The target is a DUF2218 domain-containing protein from Pseudomonas, and the sequence used here may represent a single domain of it. Its designed partner is an 84-residue minibinder with four helices.

Target sequence: MTISTARITTATPSRYITRLCKHWGHKFEVTFDEQKGLIQFPAGTCQLEAQDGVLLAKIEFPSEDLEKMEEVVADHLQRMGSGEALIIEWARA

Starting binder sequence: SEQSRRIERVQARLMRIFERFARREGEKYLPGMSPEQRRSYGAVLIMLFFIALDDESLEELERVPEEAFVRFMREYLERLQAAQ

Predicted starting complex, target first:
Amino acid sequence: MTISTARITTATPSRYITRLCKHWGHKFEVTFDEQKGLIQFPAGTCQLEAQDGVLLAKIEFPSEDLEKMEEVVADHLQRMGSGEALIIEWARA
Amino acid sequence: SEQSRRIERVQARLMRIFERFARREGEKYLPGMSPEQRRSYGAVLIMLFFIALDDESLEELERVPEEAFVRFMREYLERLQAAQ
């Protein structure tokens, strides 16, 4: 399992957590509040944390799947915004 | 919870479908993988299938024909091989 993280500047980090966790909560095990979210996928996890002006995203997947999941999570985060363009840059641990 | 058990049931069904696919076509699509690596990759394919069916409810996923998931896996893996 390999970890990748992104520090995403946004004025509304809690809104992304809530929207993404509600979106996937119908199909995956999800727990969340306005400050944190955990999405349990069959193959790994996505953790979200709201800080002042920042959304922290942390994903953990097998290394061979990590690039695909970085793409999937980033795409869905972009879709959860109401026209806000996010800059999402992943850093491998 | 009841939703958690339902999610697990759908995932288990799809994992069994993956296992049959891997026995039939694994030499072509999953070469060199151990049984443990295959199971881990099956979990990835199930996850991607749920994501690709973004607007489908869990109830609809329970009723997905086996051949729909098999076709998804084959098409995905063929694209991955063609991109290399």
């Amino acid at each position: 399992m390999t970890i990748s993280t992104a520090r995403i500047t946004t004025a509304t980090p809690s809104r992304y957590i809530t929207r993404l966790c509600k979106h996937w909560g119908h199909k995956f095990e999800v727990t969340f509040d306005e400050q944190k979210g955990l999405i349990q996928f069959p193959a790994g996890t996505c953790q979200l944390e709201a800080q002042d002006g920042v959304l922290l995203a942390k994903i953990e997947f097998p290394s061979e799947d990590l690039e695909k999941m970085e793409e999937v999570v980033a795409d869905h985060l972009q879709r959860m915004g109401s026209g806000e363009a996010l800059i999402i840059e992943w850093a491998r641990a | 919870s009841e939703q958690s058990r339902r999610i697990e049931r759908v995932q288990a069904r799809l994992m069994r479908i993956f296992e049959r696919f891997a026995r039939r076509e694994g030499e072509k699509y999953l070469p060199g993988m151990s049984p443990e690596q295959r199971r881990s990759y099956g979990a990835v394919l199930i996850m991607l299938f749920f994501i690709a069916l973004d607007d489908e409810s869990l109830e609809e996923l329970e009723r997905v024909p086996e051949e729909a998931f098999v076709r998804f896996m084959r098409e995905y893996l063929e694209r991955l091989q063609a991109a290399q």

The site on the target includes a helical stretch from His23 to Lys27, followed by the loop residues Phe28 and Glu29. It continues across the strand residues Phe41 and Phe61 and the neighbouring loop residues Pro42, Ala43, Pro62 and Asp65, to a helical surface bearing Lys68, Met69, Val72, His76 and Arg79. The starting binder meets this site mainly through its first two helices and the loop after the second.

All structures and binding effects described here are computed predictions, and none has been measured. Each mutant is compared with the parent, meaning the best design up to that point, and a swap is carried forward only if it improves on that parent.

The Q81R mutant is predicted to be about as able to bind the target as the parent. Gln81, in the binder's fourth helix, has no persistent contact with the target, and neither does the arginine that replaces it. The added positive charge appears to find no partner across the interface.

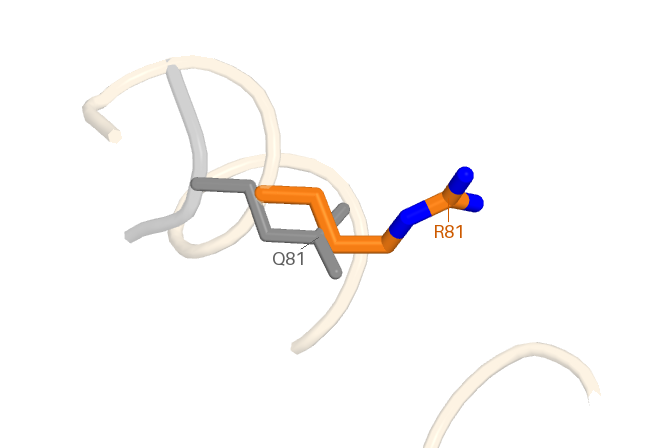
The Q81R swap, with the old side chain in gray and the new one in orange; target residues, blue in the close-ups, are too distant to be drawn here. Only one of the repeated predictions is pictured each time, with dashes for its possible hydrogen bonds; the text counts only contacts that most of the models share.

Swapping in S4K is expected to leave an about equally good binder. Ser4 in the first helix hydrogen bonds to target Glu29, whereas lysine rests against that glutamate without forming a salt bridge. Either the hydrogen bond contributes little or the nearby positive charge compensates for its loss.

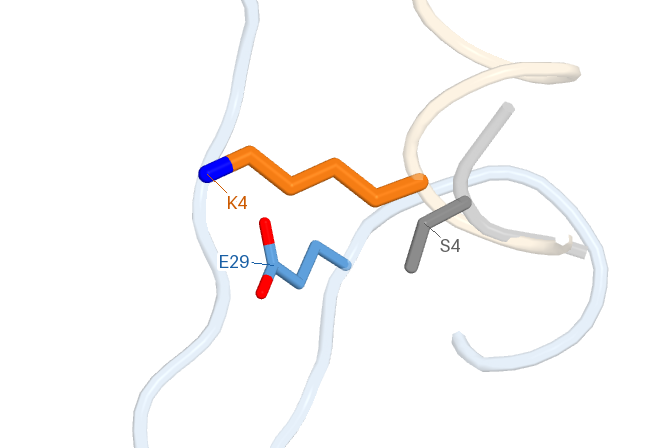
The S4K swap beside target Glu29.

With I51M, predicted binding weakens. Ile51 in the second helix sits against target Trp24, Phe28 and Val72, and with methionine there the binder cannot be placed reliably on the target. Both side chains are hydrophobic, so the difference may lie in shape, with the compact, branched isoleucine fitting this patch better than a longer, more flexible chain. Ile51 stays.

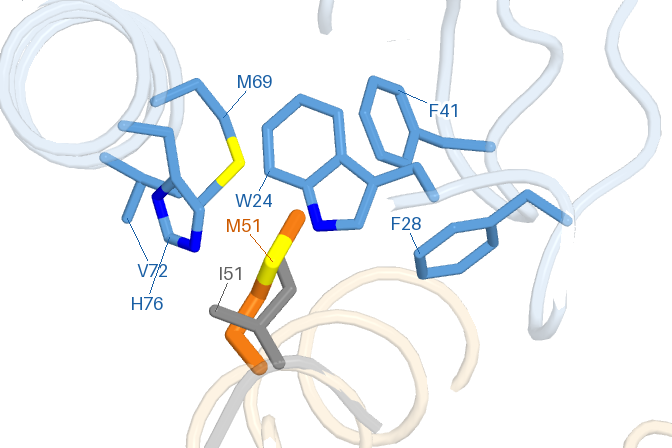
The I51M swap among target Trp24, Phe28, Phe41, Met69, Val72 and His76.

With L53D, the modelled association with the target seems to hold. Residue 53 lies in the loop after the binder's second helix and hydrogen bonds to target Lys27 through its backbone, which aspartate can do as readily as leucine. The neighbouring binder Asp54 loses its own backbone bond to Lys27, at no evident cost.

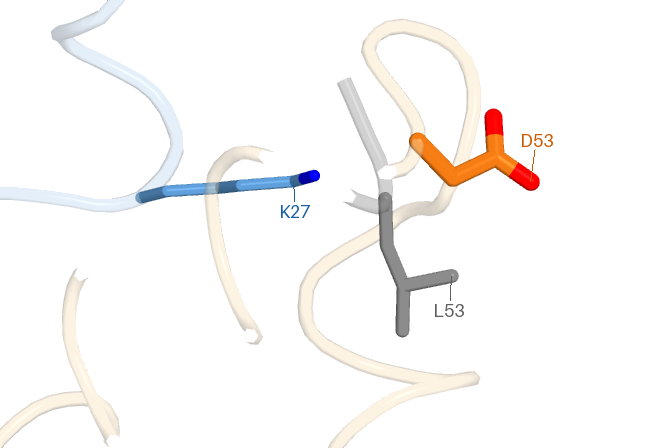
The L53D swap beside target Lys27.

For the R5E mutant, the interface is predicted to bind much as before. Neither arginine nor glutamate at this first-helix position keeps in contact with the target, which may explain why reversing the charge is tolerated. Elsewhere, binder Ile51 exchanges target Trp24 for Met69, and binder Asp54 settles against target His76.

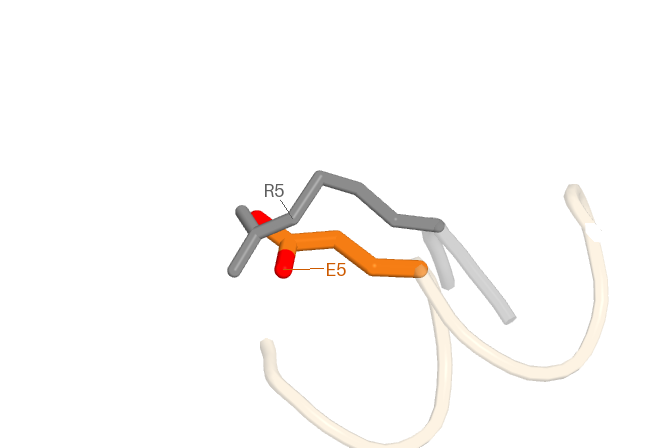
The R5E swap, with no target residue near enough to draw.

The I51E mutant is predicted to be far less able to bind the target. The contacts of binder Ile51 with target Trp24, Phe28 and Val72 again give way to a complex too uncertain to interpret. Burying a carboxylate among those nonpolar side chains would strip it of water with little compensation, a plausible reason why glutamate fares even worse than methionine. The starting design remains the parent.

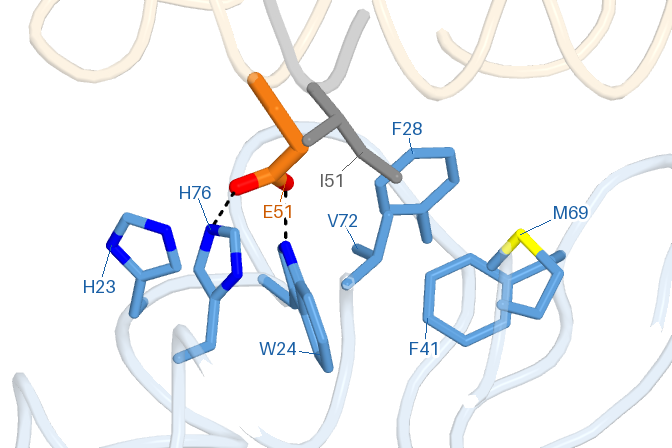
The I51E swap among target His23, Trp24, Phe28, Phe41, Met69, Val72 and His76.

Swapping in F50L is expected to make a far stronger binder, and this mutant becomes the parent. Phe50 in the second helix lies against target Lys27 and Phe28 and hydrogen bonds to Lys27 through its backbone. Leucine keeps that bond and the Phe28 contact but no longer presses against Lys27.

Several other binder residues adjust. Ile7 reaches target His26, Gln11 hydrogen bonds to the backbone of target Lys27, and the Glu56 backbone bonds to target His26, while Asp54 gives up its hydrogen bonds to target His23 and Lys27. One reading is that the smaller leucine preserves the hydrophobic contact while letting the binder seat itself better around this end of the target helix.

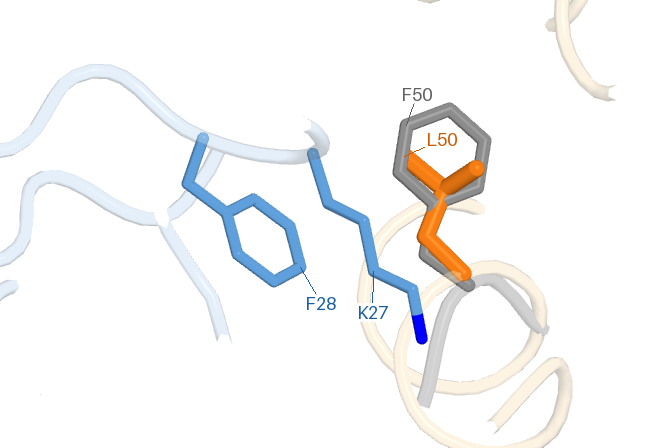
The F50L swap beside target Lys27 and Phe28.

With L58F, computed binding holds roughly steady. Leu58 in the third helix only grazes target His26, whereas phenylalanine makes fuller contact, and binder Leu61 now meets the same histidine. The extra contact brings no clear advantage, so the parent keeps Leu58.

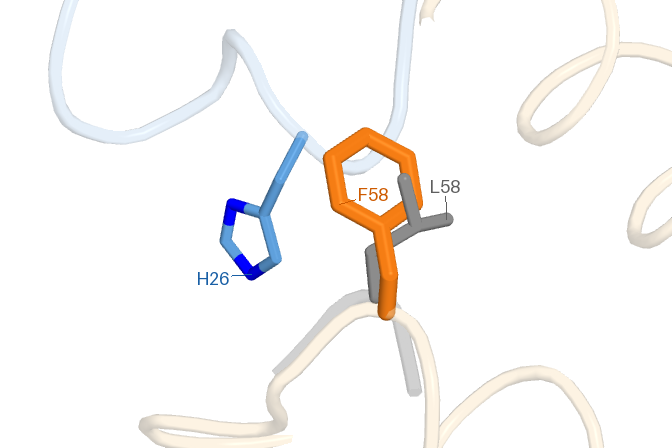
The L58F swap beside target His26.

With Y41M, the predicted association with the target improves, and the swap is carried forward. Position 41 lies in the binder's second helix, but neither tyrosine nor methionine makes lasting contact with the target, so the contacts do not explain the gain. An effect on the binder's own packing is possible, though conjectural.

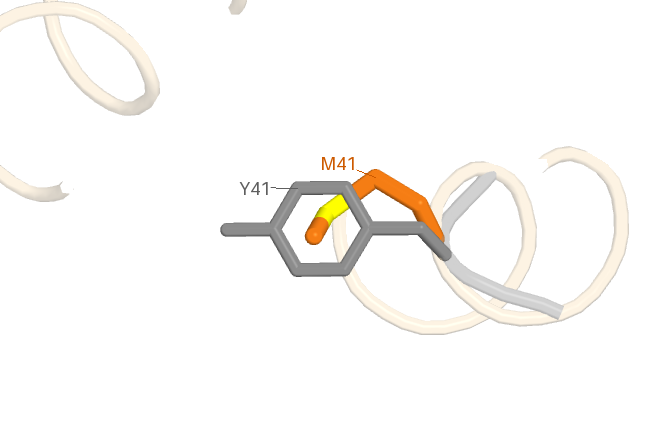
The Y41M swap, with no target residue near enough to draw.

For the M47S mutant, the interface is predicted to bind better, making Y41M/M47S/F50L the parent. Met47 in the second helix spreads across target Phe41, Pro42, Ala43, Phe61 and Met69. Serine retains the Phe61 contact and forms a hydrogen bond to the backbone of target Ala43. Binder Val44 also gains contact with target Ala43 and Phe61, and binder Gln11 with target Pro42. Although the surrounding side chains are nonpolar, the target loop offers a polar backbone group, and a short hydroxyl side chain may both satisfy it and allow its neighbours closer.

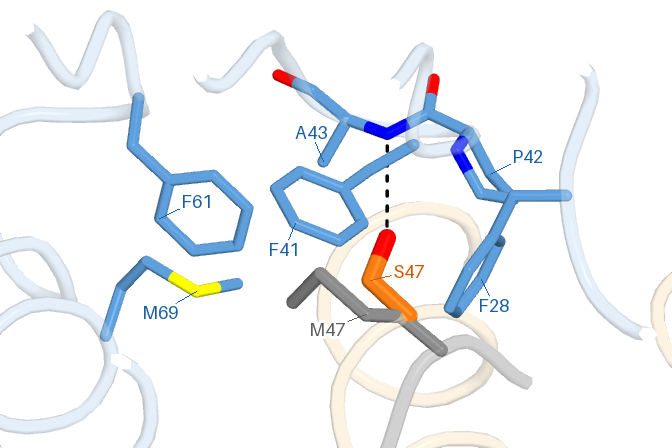
The M47S swap among target Phe28, Phe41, Pro42, Ala43, Phe61 and Met69.

The S47L mutant is predicted to be less able to bind the target. Leucine touches target Phe41, Pro42, Phe61 and Met69, much as methionine does, but cannot make serine's hydrogen bond to the target Ala43 backbone. Binder Val44 also loses contact with target Ala43, Phe61 and Pro62. Both larger hydrophobic residues thus fall behind serine, which is retained, although the comparison cannot separate the value of its small size from that of its hydroxyl.

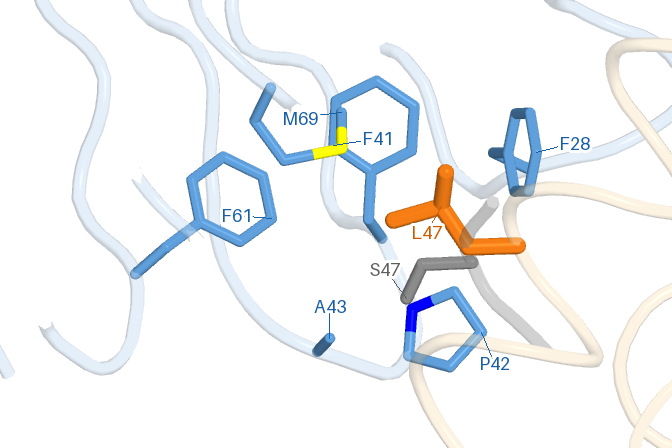
The S47L swap among target Phe28, Phe41, Pro42, Ala43, Phe61 and Met69.

Swapping in I7K is expected to leave a weaker binder. Ile7 in the first helix rests on target His26, Lys27 and Phe28. Lysine keeps these contacts and adds hydrogen bonds to the backbone of target Gly25 and Phe28, along with a salt bridge to target Glu29, while binder Asp54 regains its bond to target His23. However, binder Gln3 and Gln11 lose their respective bonds to the backbone of target Gly25 and Lys27, and binder Leu58 leaves target His26. The new polar interactions may not repay these losses and the cost of confining a flexible, charged side chain. Ile7 stays.

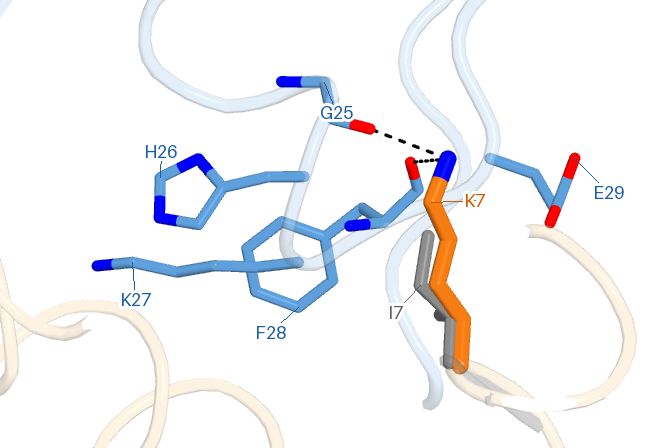
The I7K swap beside target Gly25, His26, Lys27, Phe28 and Glu29.

With L80I, predicted binding is essentially unchanged. Leu80 in the fourth helix only brushes target Asp65, and isoleucine has no sustained contact with the target. So marginal an encounter between a nonpolar side chain and a carboxylate probably offers little to lose.

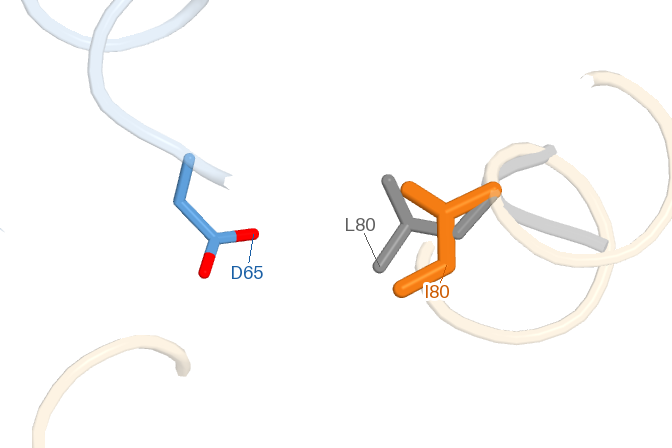
The L80I swap near target Asp65.

With L53Y, the computed association seems to hold. Tyrosine preserves the backbone hydrogen bond from this loop position to target Lys27, although binder Leu58 loses contact with target His26. Aspartate and tyrosine each match leucine in their respective parents, suggesting that position 53 contributes chiefly through its main chain.

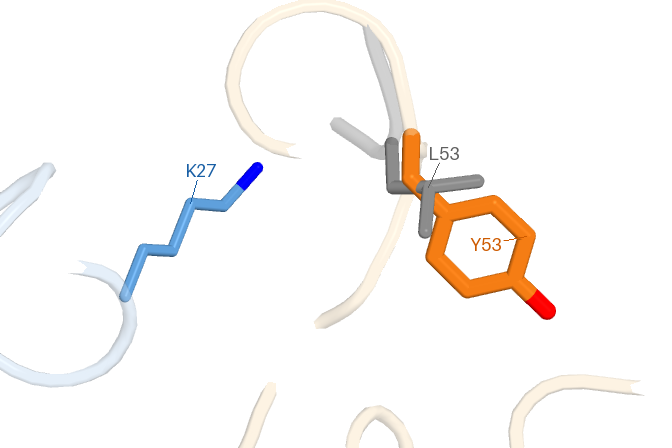
The L53Y swap beside target Lys27.

For the L48P mutant, the interface is predicted to bind far worse. Leu48 lies against target Lys68 in the parent, whereas the mutant has no dependable bound arrangement. Proline lacks the amide hydrogen needed for helical hydrogen bonding, so it probably distorts the second helix, which also presents binder Ser47, Leu50 and Ile51. The swap is discarded, and the result may say more about the helix than about the Lys68 contact.

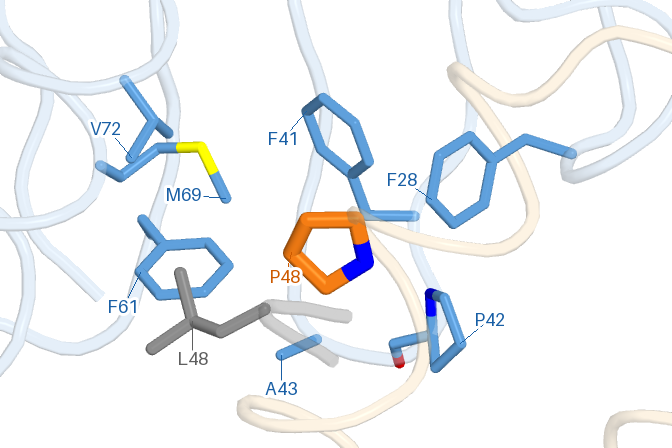
The L48P mutant laid onto the parent's pose, with target Phe28, Phe41, Pro42, Ala43, Phe61, Met69 and Val72.

The V44F mutant is expected to be about as able to bind as the parent. Val44 in the second helix touches target Ala43, Phe61, Pro62 and Asp65, while phenylalanine keeps Asp65 and otherwise turns to target Lys68 and Met69. Binder Ser47 loses contact with target Phe61, binder Ile51 leaves target Met69, and binder Tyr76 loses its hydrogen bond to target Asp65. The gains and losses appear to balance, and valine is kept.

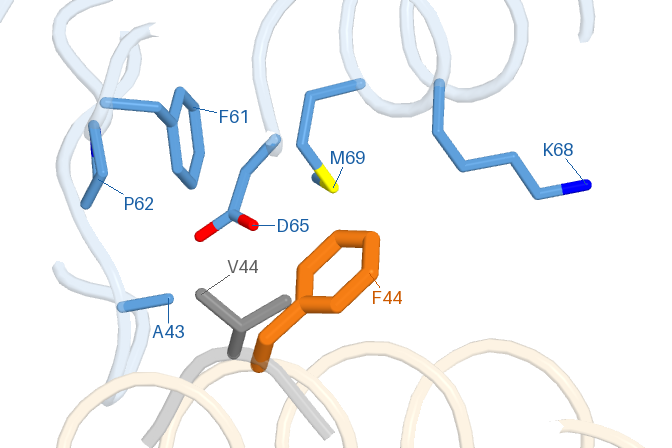
The V44F swap among target Ala43, Phe61, Pro62, Asp65, Lys68 and Met69.

Swapping in S4H is predicted to leave a comparably good binder. Histidine takes over serine's hydrogen bond to target Glu29. Taken with the lysine mutant, this suggests that binder position 4 accepts polar side chains of quite different sizes.

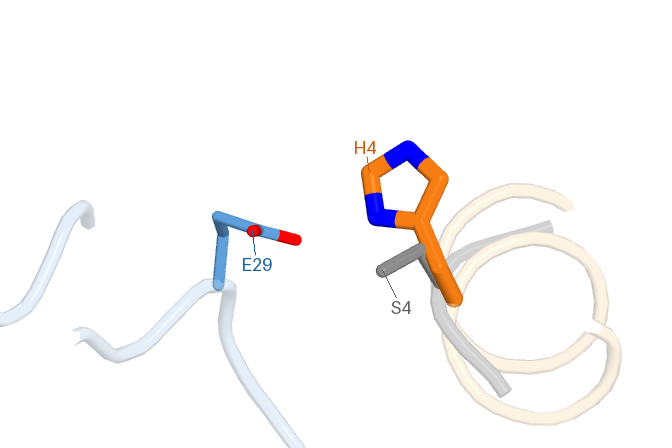
The S4H swap beside target Glu29.

With K28R, modelled binding stays about level. The swap conserves a positive charge in the binder's first helix, at a position where neither side chain consistently reaches the target, and the parent is unchanged.

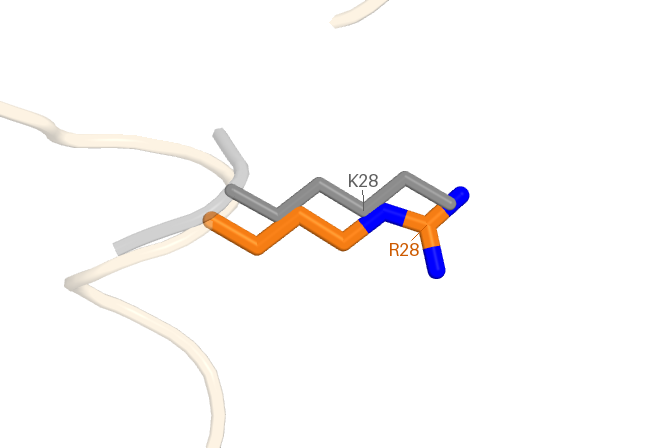
The K28R swap, with no target residue near enough to draw.

The best design overall is Y41M/M47S/F50L. It is predicted to bind far better than the starting design, and its interface is modelled with confidence.

Final binder sequence: SEQSRRIERVQARLMRIFERFARREGEKYLPGMSPEQRRSMGAVLISLFLIALDDESLEELERVPEEAFVRFMREYLERLQAAQ

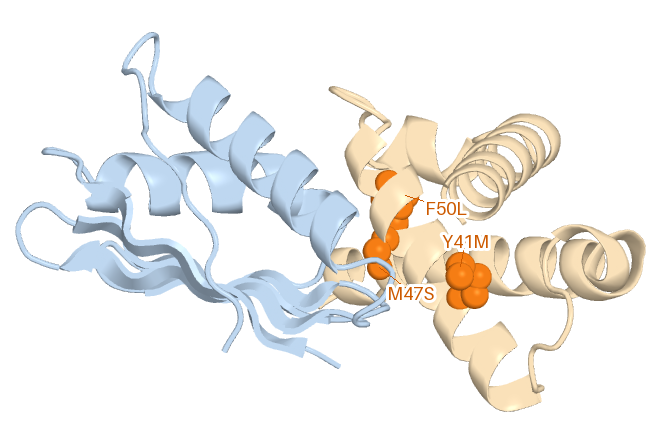
The whole final complex, with the target in pale blue, the binder in pale orange and the side chains changed by Y41M/M47S/F50L as orange spheres.

For this target, the predictions favor an intact second helix whose side chains are matched to the site in size as well as polarity. Binder position 51 is best served by the branched, hydrophobic isoleucine, which in the final complex meets target Trp24, Phe28, Phe41, Met69 and Val72. Position 50 strongly prefers leucine to phenylalanine against target Phe28, and position 47 prefers a small serine that bonds to the target Ala43 backbone. Position 44 accepts valine or phenylalanine, while methionine is favored over tyrosine at position 41 for reasons the contacts leave open.

Around that helix, the favored binder keeps a nonpolar Ile7 against target His26, Lys27 and Phe28, with binder Gln3 and Gln11 bonding to the nearby target backbone. The binder's loop offers main-chain hydrogen bonds to target His26 and Lys27, and its Asp54 forms a salt bridge with target Arg79. The swaps tried at binder positions 4, 5, 28, 53, 58, 80 and 81 make little predicted difference. The predictions argue against methionine at 51, larger hydrophobic residues at 47 and lysine at 7, and most strongly against a negative charge at 51 or a proline at 48.